A phenylalanine on a loop of the target, a sulfurtransferase from Pseudomonadota, was the landmark of this site, with several nanobody side chains gathered around it. A proline, a glycine and a leucine followed it along the loop. Nearby lay a largely nonpolar stretch of helix and a more polar region rich in arginine.

Target sequence: MTGHFAGDVSPQQAWQRLSDTPDAVLLDVRTKAEWVFVGGPDLGGLGRTVVQIEWQTFPGLARNPAFVEDVRARGVATSRPVYVICRSGVRSRAAAEALAEVGYTTHNVADGFEGQLDAAGHRGVGGWRAAGLPWKQT

Starting nanobody sequence: EVQLVESGGGLVQPGGSLRLSCAASGYPFGYYINGWYRQAPGKGREFVAAIFSPRITSYADSVKGRFTISRDNSKNTVYLQMNSLRAEDTAVYYCAAIDFDYPGERYWGQGTQVTVSS

That phenylalanine was target Phe58. In the starting design, the binder's CDR2 covered it and the helix around target Phe37, while CDR3 reached from target Leu61 to Arg87, Arg91 and Arg123. Residues are numbered sequentially along each chain, not by an antibody scheme.

Every structure and outcome here came from computational prediction, and none was measured in a laboratory. Each trial made substitutions in the best binder so far, called the reference, and was compared with it.

Trial 1 changed Arg106 to Gln in CDR3, and predicted affinity was lower. The arginine had formed a hydrogen bond to the backbone of target Gly60. Glutamine is shorter and uncharged, so it may have been unable to hold that bond, but the variant could not be placed on the target reliably enough to tell. The starting design remained the reference.

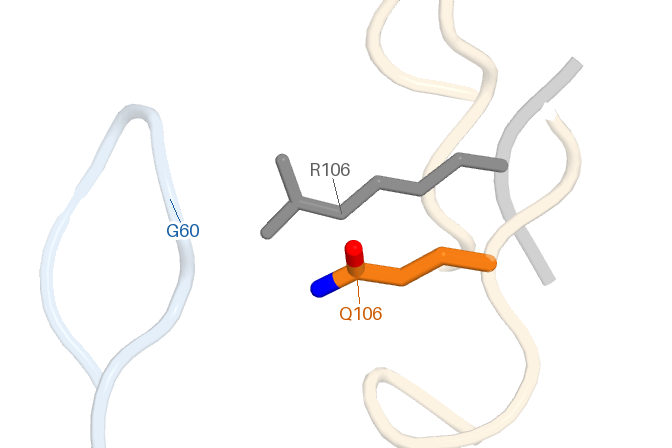
Binder Arg106 to Gln beside target Gly60, with the old side chain in gray, the new one in orange and the target in blue. Throughout, dashed lines are the polar contacts of just the one model drawn; the text follows the consensus of the predictions, so the two can differ.

Trial 2 combined Ser53 to Met in CDR2 with Pro103 to Met in CDR3, and the pair was predicted to weaken binding. The serine had rested against target Phe37 and the proline against target Leu61. No dependable binding geometry emerged for the variant. Methionine might have crowded the first position or loosened a loop that proline had stiffened, but the effects could not be separated. Both substitutions were dropped.

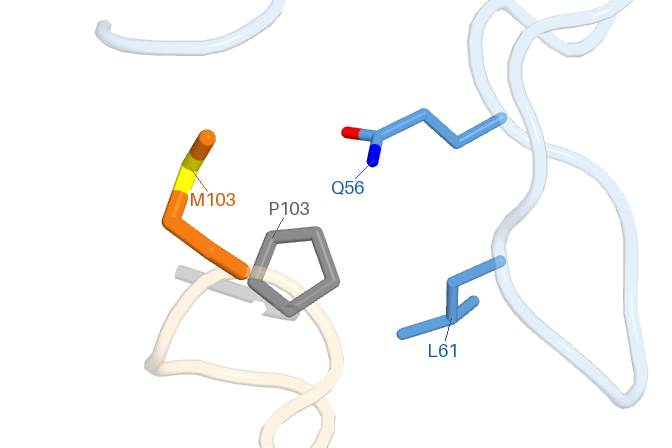
Binder Pro103 to Met, with target Gln56 and Leu61.

In trial 3, Asp101 to Asn in CDR3 lowered predicted affinity. The aspartate had made a hydrogen bond to target Ser88 and salt bridges to target Arg91 and Arg123. Asparagine has nearly the same shape without the charge, which makes it a useful test of electrostatics. Its own contacts were uncertain, but the result suggested that this basic patch favored a negative partner. Asp101 stayed.

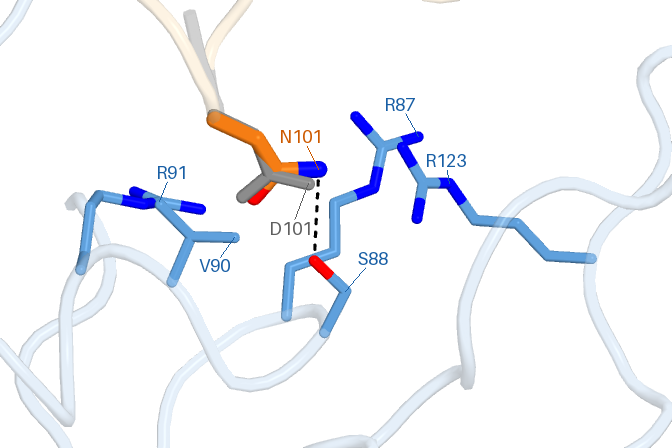
Binder Asp101 to Asn among target Arg87, Ser88, Val90, Arg91 and Arg123.

Trial 4 paired Ile51 to Val in CDR2 with Arg106 to Met in CDR3, and predicted affinity fell. The isoleucine had only grazed target Phe58, whereas the arginine had bonded to the backbone of target Gly60, to which a methionine side chain cannot donate a hydrogen bond. The modelled complex was too uncertain to show new contacts. Loss of the arginine would fit trial 1, although the valine may have contributed, and neither substitution was kept.

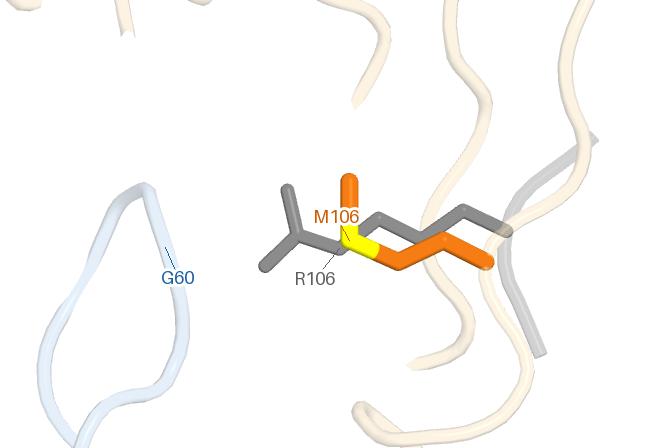
Binder Arg106 to Met next to target Gly60.

Trial 5, Ile98 to Leu in CDR3, was predicted to strengthen binding. Isoleucine had made only glancing contact with target Pro59 and Leu61, while leucine settled against target Gly60 and Leu61. Moving the branch one carbon farther from the backbone probably let the same nonpolar volume fit the loop more closely.

Elsewhere, binder Tyr31 gained packing against target Leu117 and a hydrogen bond to the backbone of target Arg123, and binder Phe100 gained contact with target Arg87. The Leu98 design became the reference.

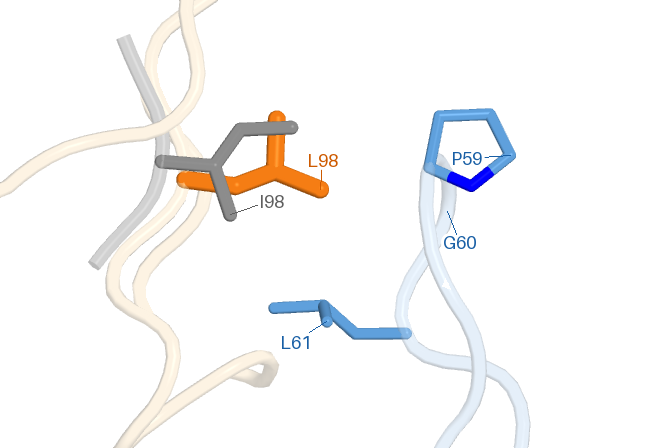
Binder Ile98 to Leu alongside target Pro59, Gly60 and Leu61.

Trial 6 changed Phe52 to Tyr in CDR2, and predicted affinity was higher. In the reference, the phenylalanine lay against target Phe37 and Phe58. Tyrosine kept those aromatic partners and also reached target Ala33 and Glu34, contacts that the phenylalanine had made in the starting design. A ring with a polar tip plausibly suited this border between aromatic and charged surface, though no new hydrogen bond appeared. Binder Asp101 lost its salt bridge to target Arg123, but Tyr52 was carried forward with Leu98.

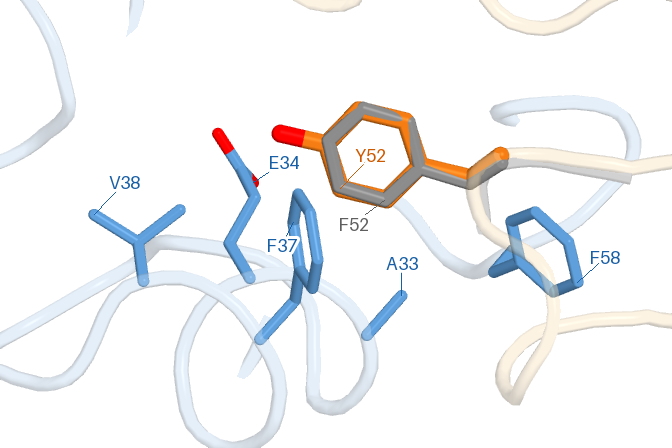
Binder Phe52 to Tyr, with target Ala33, Glu34, Phe37, Val38 and Phe58.

With Phe100 to Asn in CDR3, trial 7 gave a much lower predicted affinity. The phenylalanine had spanned target Thr31, Glu34, Leu61, Arg87 and Arg91. Asparagine still touched target Glu34 and Arg91, and its backbone formed hydrogen bonds to target Gln56 and Arg91, but the remaining packing disappeared. Those bonds apparently could not replace a broad ring, which can lie against the carbon stems of charged residues as well as against leucine. Phe100 was retained.

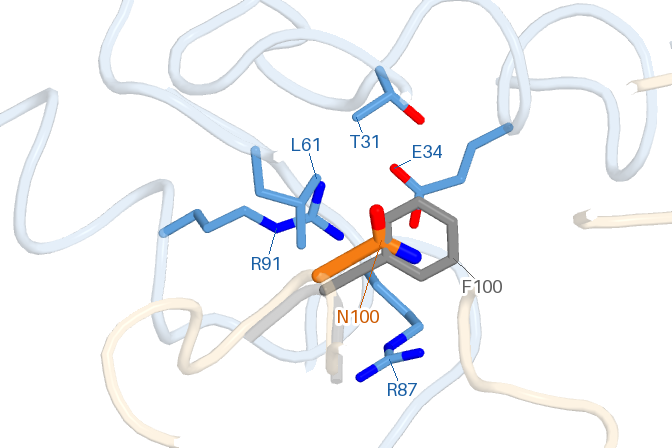
Binder Phe100 to Asn amid target Thr31, Glu34, Leu61, Arg87 and Arg91.

Trial 8 changed Thr57 to Asn in CDR2 and left predicted affinity about the same. Either side chain merely brushed target Phe58, so exchanging one small polar residue for another probably altered little at the interface. The reference kept its threonine.

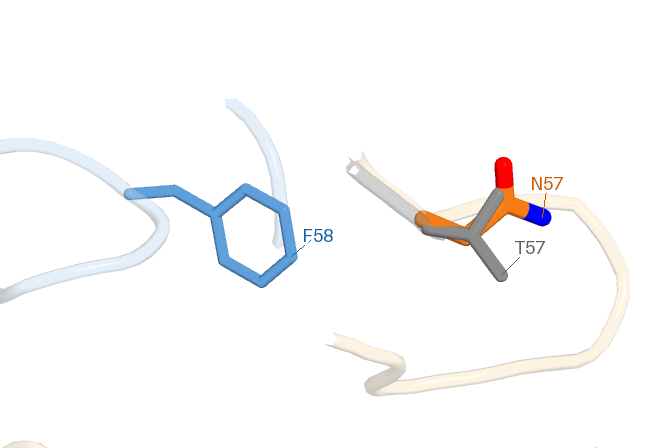
Binder Thr57 to Asn near target Phe58.

In trial 9, Phe100 to Ser was predicted to weaken binding. Of the ring's packing partners, serine retained only target Leu61, and its backbone formed a hydrogen bond to target Arg91. Both small polar replacements had now fared worse, which pointed to a need for bulk and nonpolar surface here. The contacts did not explain why serine cost less than asparagine. The substitution was discarded.

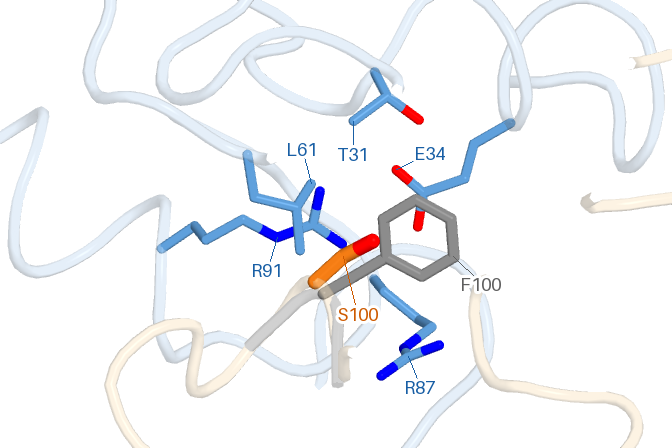
Binder Phe100 to Ser, with target Thr31, Glu34, Leu61, Arg87 and Arg91.

Trial 10 brought together Gly30 to Arg in CDR1 and Ser53 to Ala in CDR2, and predicted affinity rose. Neither glycine nor arginine at position 30 made lasting contact with the target. Alanine sat against target Phe37 as serine had, and binder Tyr31 gained packing against target His122.

Removing a hydroxyl may have suited the aromatic surface, or replacing a flexible glycine may have steadied the neighboring binder Tyr31. Since neither substitution was tried alone, neither could be given the credit. Both joined Tyr52 and Leu98 in the reference.

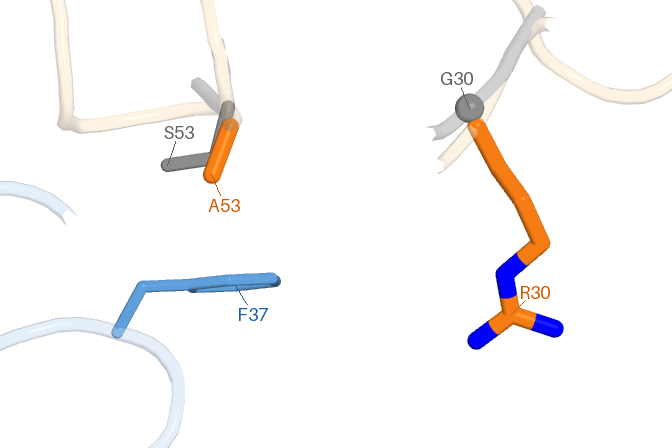
Binder Ser53 to Ala and Gly30 to Arg, with target Phe37.

Trial 11 combined Thr57 to Asn with Ser58 to Ala, both in CDR2, and predicted affinity was essentially unchanged. Binder position 57 stayed at the fringe of target Phe58, and the alanine lay against target Phe58 and Pro59 just as the serine had. Unchanged partners were consistent with the neutral result, and the pair was not adopted.

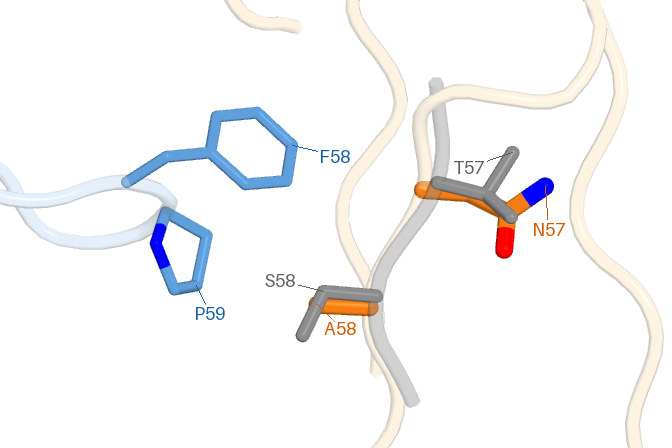
Binder Ser58 to Ala and Thr57 to Asn beside target Phe58 and Pro59.

Trial 12 made Thr57 to Asn alone, now in the reference containing Arg30 and Ala53, and predicted affinity held steady. Contact with target Phe58 was marginal before and after. As in trial 8, the position seemed indifferent to this exchange, and threonine remained.

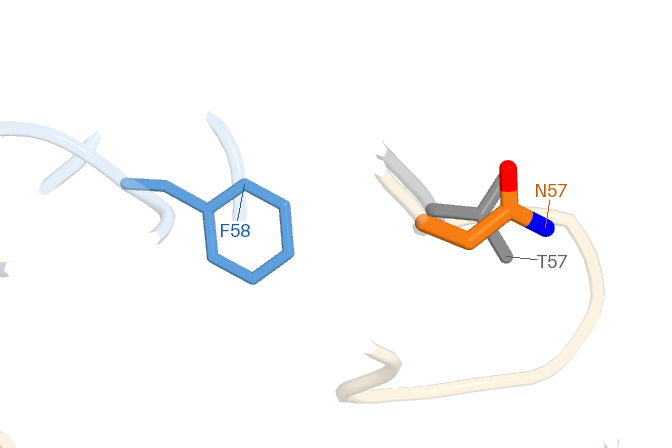
Binder Thr57 to Asn, shown with target Phe58.

In trial 13, Ser58 to Ala on its own made no appreciable difference to predicted affinity. Packing against target Phe58 and Pro59 persisted, suggesting that the serine hydroxyl contributed little. The backbone of binder Phe100 lost a hydrogen bond to target Arg91 at no evident cost, in keeping with the idea that its ring mattered more. The reference stood.

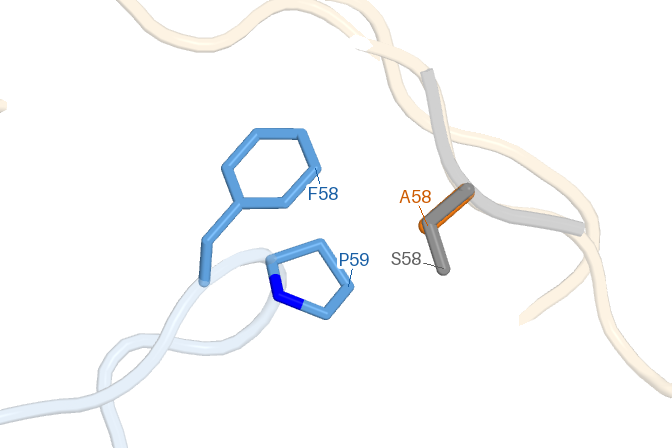
Binder Ser58 to Ala against target Phe58 and Pro59.

Trial 14 changed Glu105 to Lys in CDR3, and predicted affinity stayed level. Neither side chain engaged the target consistently, although binder Tyr31 lost its contact with target His122. Reversing a charge here did less than removing one at binder position 101, probably because only the latter paired directly with target arginines. The lysine was not carried forward.

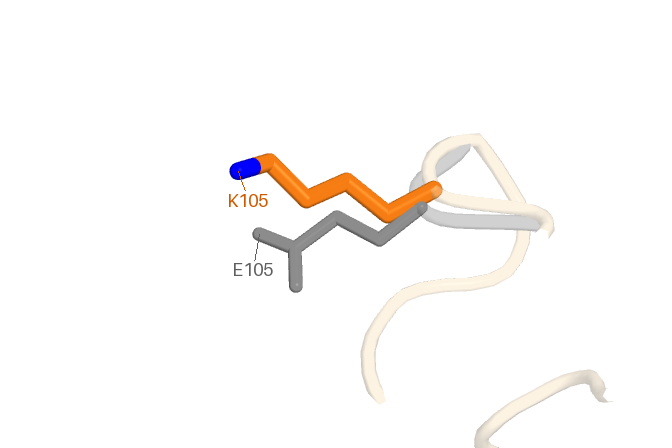
Binder Glu105 to Lys, with no target residue close enough to be drawn.

Pro28 to Ala in CDR1, the substitution in trial 15, gave a predicted affinity similar to that of the reference. Alanine touched target Leu117 as proline had. A small nonpolar group seemed sufficient for this contact, with no clear need for the rigid ring. The reference kept Pro28.

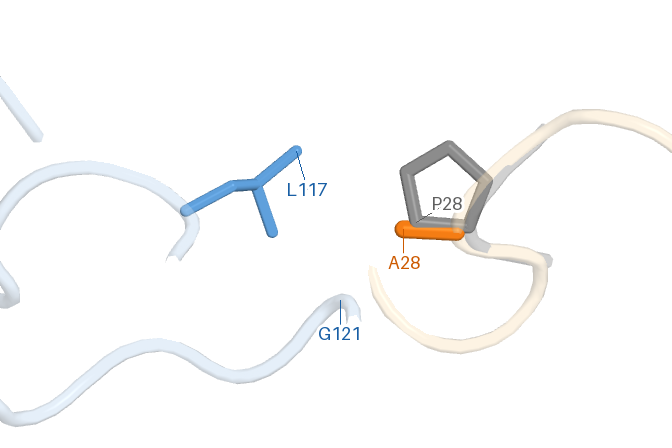
Binder Pro28 to Ala near target Leu117 and Gly121.

Trial 16 changed Ile33 to Leu in CDR1 and was predicted to weaken binding. Leucine preserved the isoleucine's contacts with target Phe58 and Leu61 and added target Pro59. Around it, however, binder Ala50 lost contact with target Pro59, binder Tyr52 with target Phe58, and binder Leu98 with target Gly60. The exchange that had helped at position 98 seemed here to disturb the neighbors' fit, showing why a new contact has to be weighed against changes around it. Ile33 was kept.

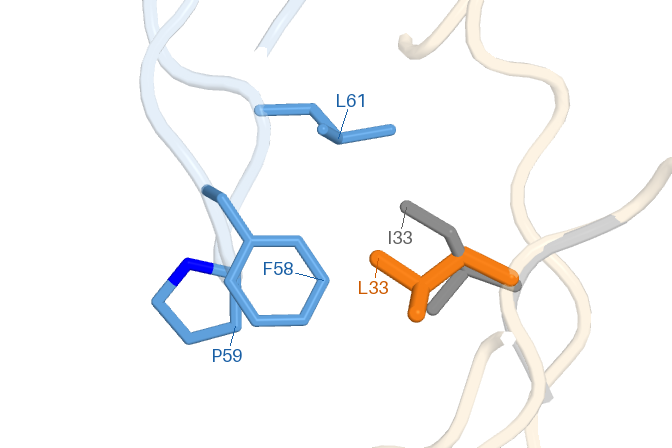
Binder Ile33 to Leu, with target Phe58, Pro59 and Leu61.

The best design overall was the reference established in trial 10, carrying Gly30 to Arg, Phe52 to Tyr, Ser53 to Ala and Ile98 to Leu. Its predicted affinity was much higher than that of the starting nanobody, and its interface was modelled with confidence.

Final nanobody sequence: EVQLVESGGGLVQPGGSLRLSCAASGYPFRYYINGWYRQAPGKGREFVAAIYAPRITSYADSVKGRFTISRDNSKNTVYLQMNSLRAEDTAVYYCAALDFDYPGERYWGQGTQVTVSS

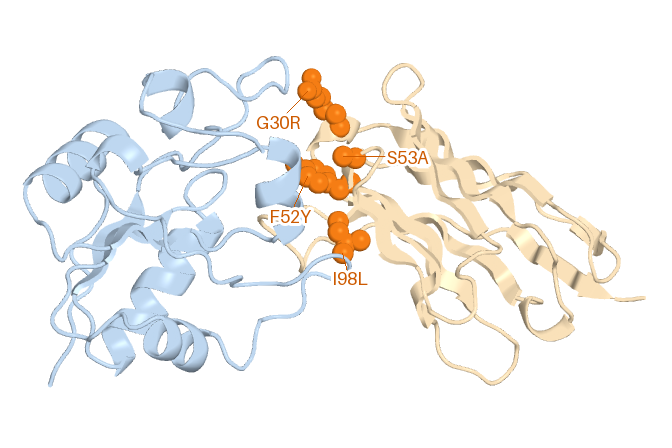
The whole final complex, with the target in pale blue, the binder in pale orange and the side chains that differ from the start as orange spheres.

Taken together, the predictions favored close nonpolar packing around the target loop from Phe58 to Leu61. The binder supplied it with isoleucine at 33 and leucine at 98, supported by its Phe47, Ala50 and Pro103, while its Arg106 bonded to the loop's backbone. Against the target helix bearing Phe37, they favored tyrosine at binder position 52. Alanine at 53 and arginine at 30 were favored as a pair, with their separate contributions unknown.

Toward the target's arginines, the predictions favored a large aromatic side chain at binder position 100 and a negative charge at 101. Binder Tyr31 and Asp99 also engaged this region, though neither was varied. The substitutions tried at binder positions 28, 57, 58 and 105 were tolerated without predicted gain. The changes to avoid in the binder, by these predictions, were small polar residues at 100, a neutral amide at 101, leucine at 33, loss of the arginine at 106, and methionines at 53 and 103 together.